# A nanobody against a putative quinol monooxygenase

The target is a putative quinol monooxygenase from Paenibacillaceae, possibly a single domain of it: MIIIHAHLIIKPDQREQFLTHAREVTKHSRAESGNISYGFFESTEYENSFVVLEKWEDQAAIDYHVKTPHFVEFMQSVQELLAEPTHPEIFHVTPKPS

The starting nanobody, numbered sequentially along its chain: QVQLQESGGGLVQAGGSLRLSCAASAANIPLEYMGWYRQAPGKERAAAAAASYLGITTAADSVKGRFTISRDNAKNTVYLQMNSLKPEDTAVYYCAAELFYSEGYDYWGQGTQVTVSS

The predicted pose of the binder on its target:
């Protein structure tokens, strides 16, 4: 299982454009068979400070995801909306047995 | 199936400048990192500088303040502006690129020679 975090600080005047793109990529990413979960969350302390939290089955699921139209469109769009540079963090994890 | 094409290498006197370019063949496909490694004679290949798709830049301590990396995402092209060049910067410079969420650099250029004469 692979977990991905990306922190996204959005320009004050770009919030609604960002949320539109975030909802679209979320919808399509959740429809991918290799996606376990996908969602954006906002900081309780800092407005327009978001994190996207993603869980994927394996590397093959991710290799597919990064080539999808919805991933490419989101990346191309969000680069103009960021107040600060960023990059995603990737974690290879073994879930705790239930 | 991304091919990387380097350009801009050559011979320059110490204190001079060069600008390296590297273009990826697959335009409009986001690459997480694009950057430069260098290999001096008799040494292992080492990172010089890199830029992420969303604007993070890194540089080795040995080149900090002298080399500036920049990136044009629409062209999938990374640039290395090398100023105040020193003889110890003499190396083959390799472009490298990483797919999003990959475990290391997935694509490498063939390298371009930079030679800094004293």
């Amino acid at each position: 299982m692979i977990i991905i975090h990306a922190h996204l600080i959005i320009k004050p005047d770009q919030r609604e454009q960002f949320l539109t793109h975030a909802r679209e990529v979320t919808k399509h990413s959740r429809a991918e068979s290799g996606n376990i979960s996908y969602g954006f969350f906002e900081s309780t302390e800092y407005e327009n400070s978001f994190v996207v939290l993603e869980k994927w089955e394996d590397q093959a699921a991710i290799d597919y995801h990064v080539k999808t139209p919805h991933f490419v469109e989101f990346m191309q769009s969000v680069q103009e909306l960021l107040a600060e540079p960023t990059h995603p963090e990737i974690f290879h994890v073994t879930p705790k047995p239930s | 199936q991304v091919q990387l094409q380097e350009s801009g290498g050559g011979l320059v006197q110490a204190g001079g400048s060069l600008r390296l370019s590297c273009a990826a063949s697959a335009a409009n496909i986001p690459l997480e990192y694009m950057g430069w490694y260098r290999q001096a004679p008799g040494k292992e290949r080492a990172a010089a500088a890199a830029a992420s798709y969303l604007g993070i830049t890194t540089a080795a301590d040995s080149v900090k303040g002298r080399f500036t990396i920049s990136r044009d995402n629409a062209k999938n092209t990374v640039y290395l502006q090398m100023n105040s060049l020193k003889p110890e910067d003499t190396a083959v410079y390799y472009c490298a690129a990483e797919l999003f969420y990959s475990e290391g650099y997935d694509y490498w250029g063939q390298g371009t020679q930079v030679t800094v004469s004293s």

All structures and outcomes here are computed predictions, and none has been tested experimentally.

## The CDR2 and CDR3 contacts

With the starting design as template, the model's output for Leu54→Ile plus Tyr101→Phe is severely impaired binding. It cannot place this mutant reliably, so only the old contacts are known. The binder's Leu54, in CDR2, lies against target Met75, Val78, Gln79, Leu82 and Thr86, and forms a main-chain hydrogen bond with Thr86. Its Tyr101, in CDR3, rests among target Ile4, Ile62, Val66, Pro88 and Ile90. Both mutations are conservative, one moving a branch and the other removing a hydroxyl, and either could be responsible.

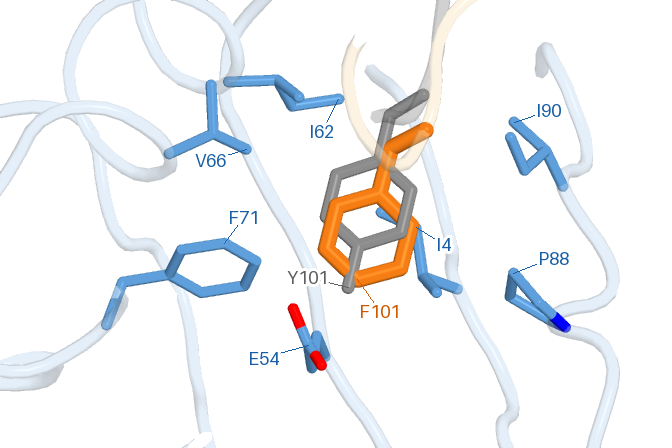
Tyr101→Phe near target Ile4, Ile62, Val66 and Ile90, with the old side chain gray, the new one orange and the target blue. Only one of the repeated predictions is pictured each time, with dashes for its possible hydrogen bonds; only those that persist from model to model count as bonds in the text.

Predicted affinity following Ser52→Asn and Phe100→Leu drops sharply against the template, again without a dependable pose. The binder's Ser52 hydrogen-bonds to the backbone of target Thr86, while its Phe100 covers target Val66, Phe71, Met75 and Pro88. Asparagine may be too long for that bond, or leucine too small for that patch.

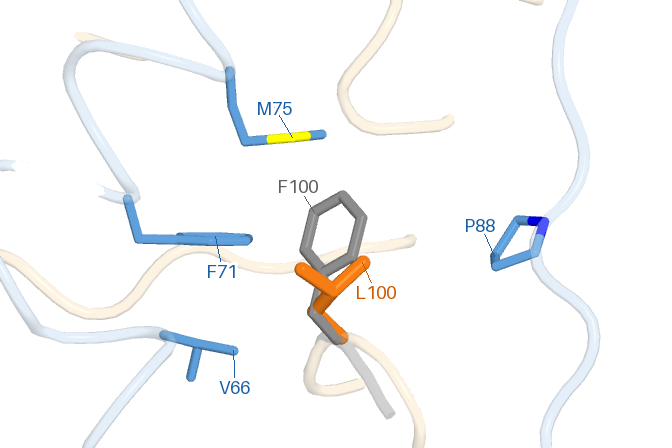
Phe100→Leu beside target Val66, Phe71, Met75 and Pro88.

For Leu54→Ile, Ile56→Leu and Phe100→Ser, the model expects binding to fall steeply, and finds no convincing arrangement. The binder's Ile56 normally lies along the target's Pro85, Thr86 and His87 loop. Trading the ring at binder position 100 for a small polar group looks the harshest change, but the Leu54 mutation is also a suspect.

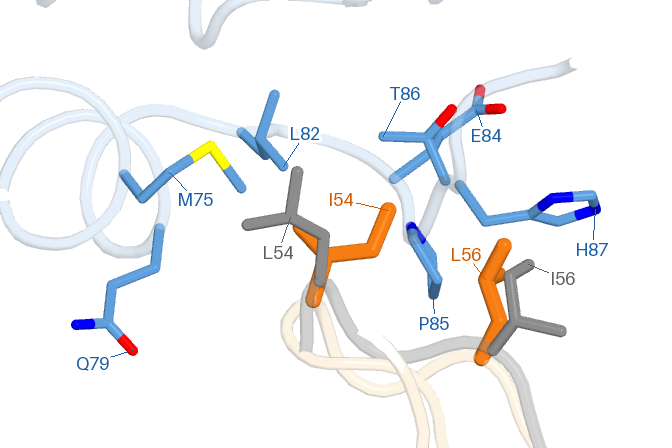
Leu54→Ile and Ile56→Leu, laid onto the template's pose, near target Met75, Leu82, Thr86 and His87.

Tyr33→Phe with Leu54→Asp comes out with greatly impaired predicted binding and no trustworthy pose. The binder's Tyr33, in CDR1, leans on target His87, which phenylalanine could plausibly do too. I would sooner suspect the aspartate, since burying a charge beside target Met75, Val78 and Leu82 is costly.

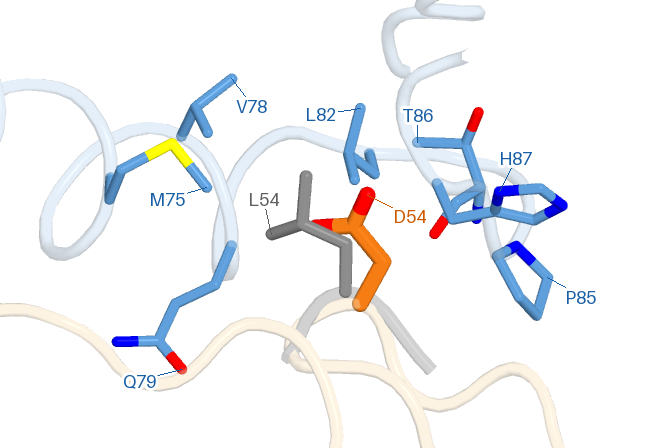
Leu54→Asp, laid onto the template's pose, among target Met75, Val78, Leu82 and Thr86.

Computed affinity after Tyr53→Asp, Ser102→Asn and Glu103→Asp decreases heavily, and the docking is again uncertain. In the template, binder Tyr53 lies over target Met75 and Gln79 and hydrogen-bonds to the latter. Binder Glu103 bonds to target His92, while Ser102 has no lasting partner. Losing the ring or shortening the acid could each matter.

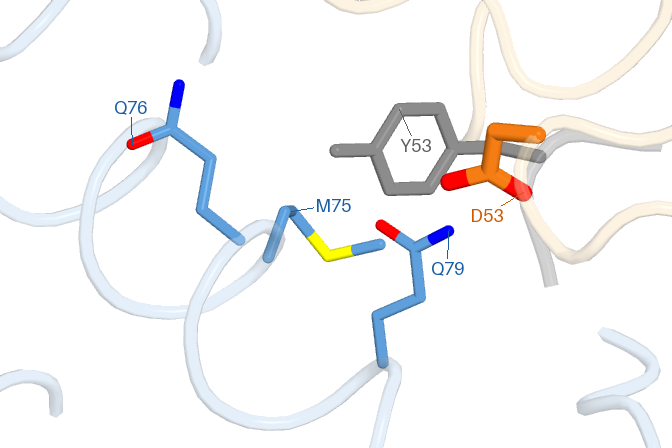
Tyr53→Asp next to target Met75, Gln76 and Gln79.

With Leu54→Tyr, Phe100→His and Tyr101→Phe, the model expects a large fall in binding and settles on no clear complex. Tyrosine may crowd the leucine's site by target Leu82, and histidine brings polarity to the greasy surface around target Phe71, though these effects cannot be separated.

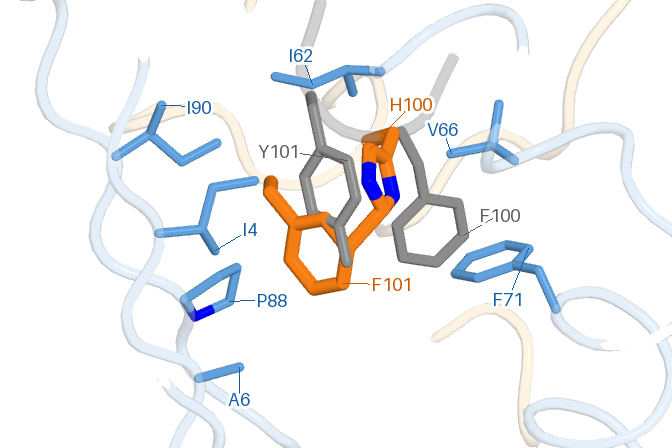
Tyr101→Phe and Phe100→His near target Ile62, Val66, Phe71 and Pro88.

## The helix around Met75

The prediction for Ser52→Asn with Tyr53→Pro is badly impaired binding, with no reliable placement. Proline removes the ring that covers target Met75 and constrains the CDR2 backbone, just where the neighboring mutation may disturb the bond to target Thr86.

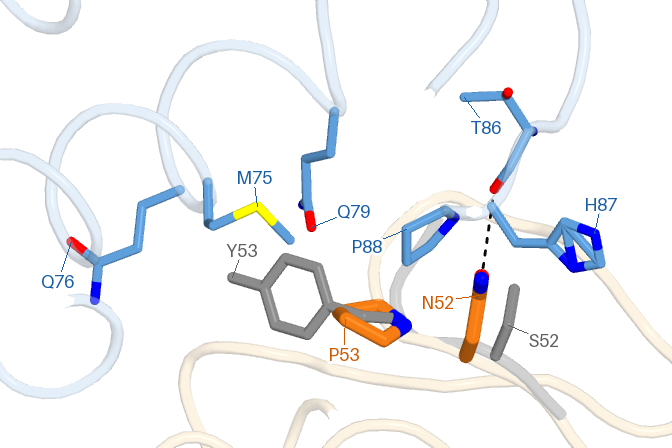
Tyr53→Pro and Ser52→Asn facing target Met75, Gln79, Thr86 and His87.

Predicted affinity following Tyr53→Phe alone is maintained. The ring still meets target Met75 and Gln79, although the hydrogen bond to Gln79 goes. The hydroxyl therefore seems to add little. The starting design remains the template.

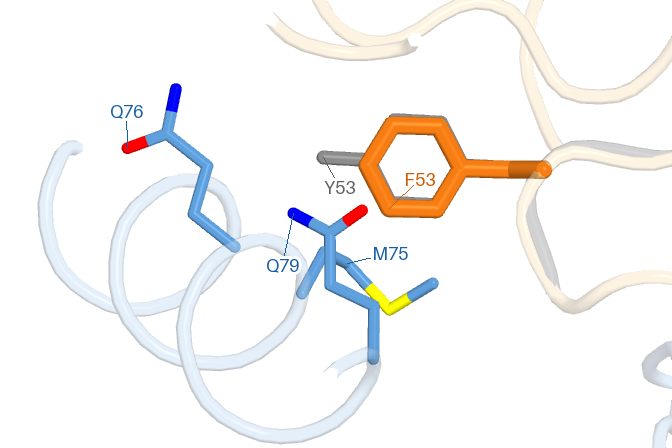
Tyr53→Phe against target Met75, Gln76 and Gln79.

For Pro30→Val, the model expects binding to rise. This CDR1 position touches target Val72 and Met75 both before and after, so the contacts do not explain the gain. Valine may fit the nonpolar helix face more snugly, or let the loop relax. This mutant becomes the template.

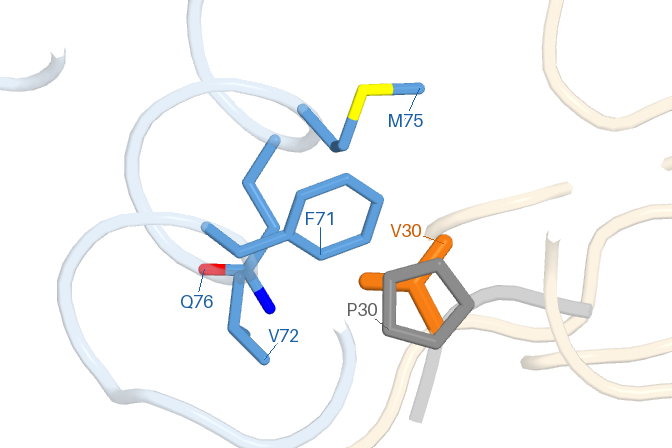
Pro30→Val beside target Phe71, Val72, Met75 and Gln76.

## The loop around His87

The model's output for Ile56→Phe is impaired binding. The ring keeps target His87 but gives up Pro85 and Thr86. Binder Glu32 loses its hydrogen bond to His87 and meets target Pro88 instead, while binder Tyr33 loses its packing against the histidine. The bulkier side chain apparently fits this loop less well.

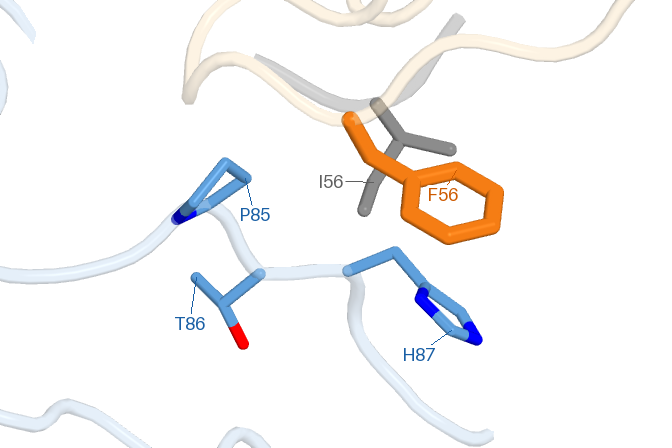
Ile56→Phe by target Pro85, Thr86 and His87.

Modelled affinity after Tyr33→His and Tyr53→Gly decreases. Binder His33 only grazes target His87, where tyrosine both packed and hydrogen-bonded. Gly53 leaves target Met75 and scarcely reaches Gln79, and the framework's Asn73 loses its bond to Gln79 too. Binder Leu54 and Tyr101 pick up target Pro88 and Phe71 respectively, which seems not to make up for the two weakened sites.

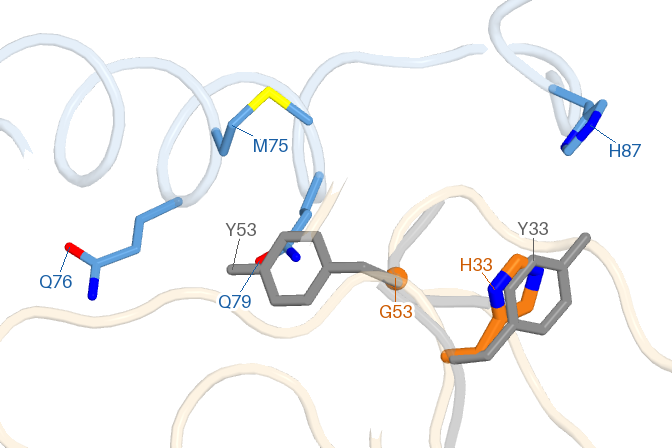
Tyr53→Gly and Tyr33→His with target Met75, Gln79 and His87.

For Ile56→Leu with Tyr101→Ser, the model expects binding to hold. That is surprising, because binder Ser101 abandons the whole patch around target Ile62, and Leu56 retains only His87. New interactions may compensate: binder Val30 reaches target Phe71, Glu32 meets Pro88, and Ser52 regains its bond to the Thr86 backbone. For all its contacts, Tyr101 appears dispensable in this setting. The template is unchanged.

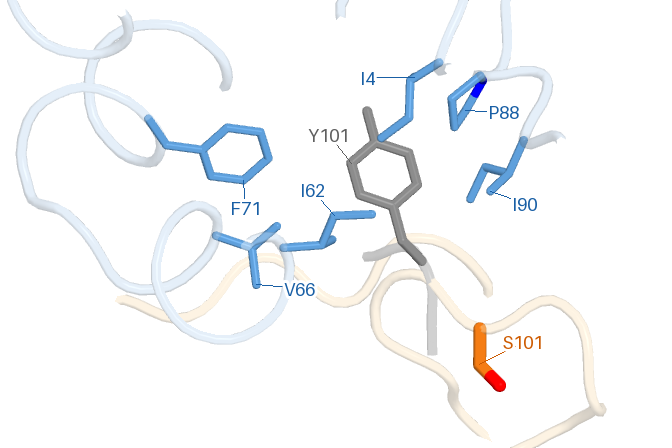
Tyr101→Ser facing target Ile4, Ile62, Val66 and Ile90.

Ser52→Phe with Tyr53→Phe yields improved predicted binding. The template's Ser52 only brushes target Thr86, whereas Phe52 lies against His87, apparently displacing binder Tyr33. Phe53 loses the hydrogen bond to target Gln79 but extends to Gln76, and binder Glu103 now touches target Gln59. Tyr53→Phe was neutral earlier, which hints at position 52, but that was before Val30 was present. Both mutations enter the template.

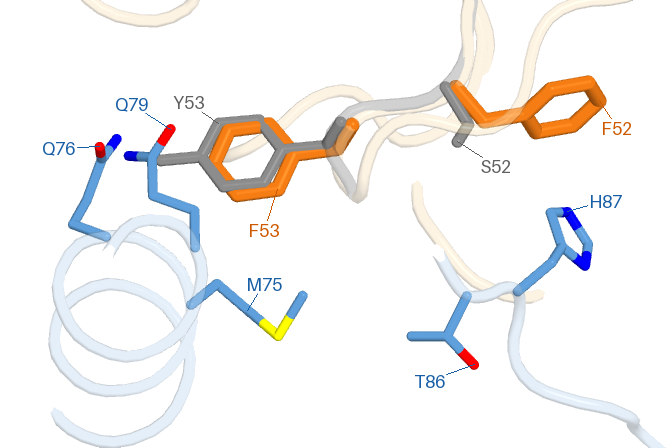
Tyr53→Phe and Ser52→Phe along target Met75, Gln76, Gln79 and His87.

## The hydrophobic face and its rim

Predicted affinity following Leu54→Ala drops sharply. Alanine touches target Pro85 and Thr86 but no longer reaches Met75, Gln79 or Leu82, and the main-chain bond to Thr86 disappears. As a lone mutation, this is the clearest evidence that the leucine anchors CDR2 between helix and loop. It also fits the earlier losses whenever this position changed.

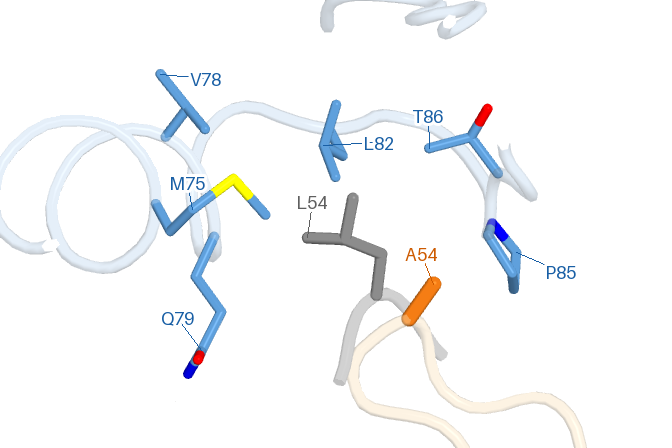
Leu54→Ala among target Met75, Gln79, Leu82 and Thr86.

For Val30→Phe, Tyr101→Leu and Glu103→Leu, the model expects binding to fall a long way. Binder Phe30 adds target Phe71, Leu101 keeps the tyrosine's partners, and Leu103 exchanges target Gln59 for Ile90 and His92. Binder Phe100 shifts from target Val66 to Pro88. The contacts offer no clear explanation, but added hydrophobic contact evidently does not guarantee a better prediction.

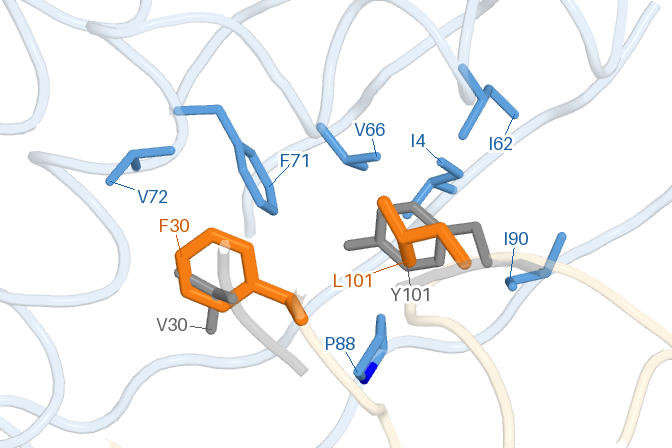
Tyr101→Leu and Val30→Phe near target Ile62, Val66, Phe71 and Val72.

The model's output for Phe52→Ser, Phe53→Trp and Glu98→Arg is improved binding. Binder Trp53 keeps target Met75, Gln76 and Gln79 and adds a hydrogen bond to the Met75 backbone, something a phenyl ring cannot do. The restored Ser52 gives up target His87 and just skims Thr86, and neither residue at binder position 98 holds a steady contact. Tryptophan is the appealing explanation, though the charge reversal could act indirectly. All three mutations are kept.

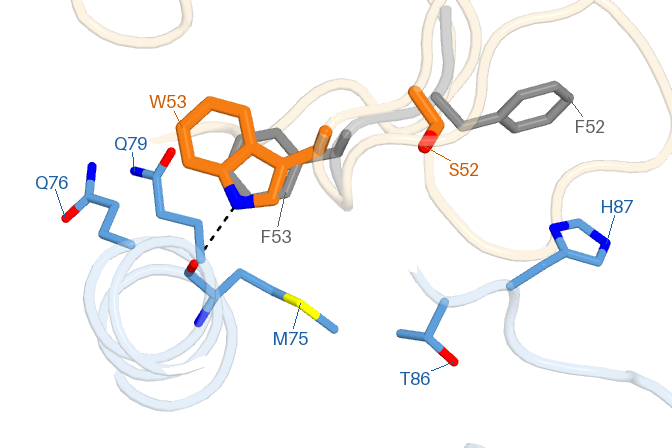
Phe53→Trp and Phe52→Ser beside target Met75, Gln76, Gln79 and Thr86.

## What the target wants

That mutant is the best overall. It differs from the start by Pro30→Val, Tyr53→Trp and Glu98→Arg, and has a confidently modelled interface and far better predicted binding.

Its sequence: QVQLQESGGGLVQAGGSLRLSCAASAANIVLEYMGWYRQAPGKERAAAAAASWLGITTAADSVKGRFTISRDNAKNTVYLQMNSLKPEDTAVYYCAARLFYSEGYDYWGQGTQVTVSS

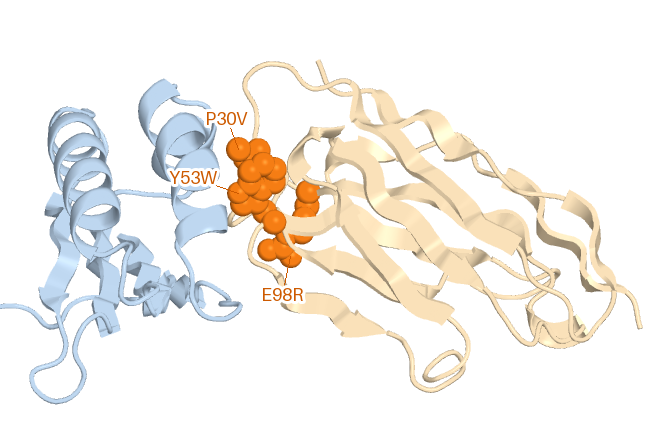
The final complex, with the target pale blue, the binder pale orange and side chains that differ from the start as orange spheres.

The predictions favor a binder that surrounds target Met75 with well-fitted hydrophobic side chains: valine at position 30, an aromatic at 53, leucine at 54 and phenylalanine at 100. Leu54, with its main-chain bond to target Thr86, has the strongest support. At 53, tryptophan offers both a broad ring and a hydrogen-bond donor. Phe100 is probably worth keeping, although it was only ever changed alongside other residues.

Along the target's Pro85 to His87 loop, the predictions favor an aliphatic residue at binder position 56 and, less certainly, tyrosine at 33, with serine or phenylalanine acceptable at 52. Binder Tyr101 covers the patch around target Ile62 in the best design but may be replaceable.

The things to avoid are shrinking Leu54 and putting phenylalanine at 56. On the weaker evidence of combined mutations, the predictions also disfavor other replacements at 54, loss of the ring at 53 or a substitute for the one at 100, asparagine at 52, and hydrophobic bulk added simply to make more contact.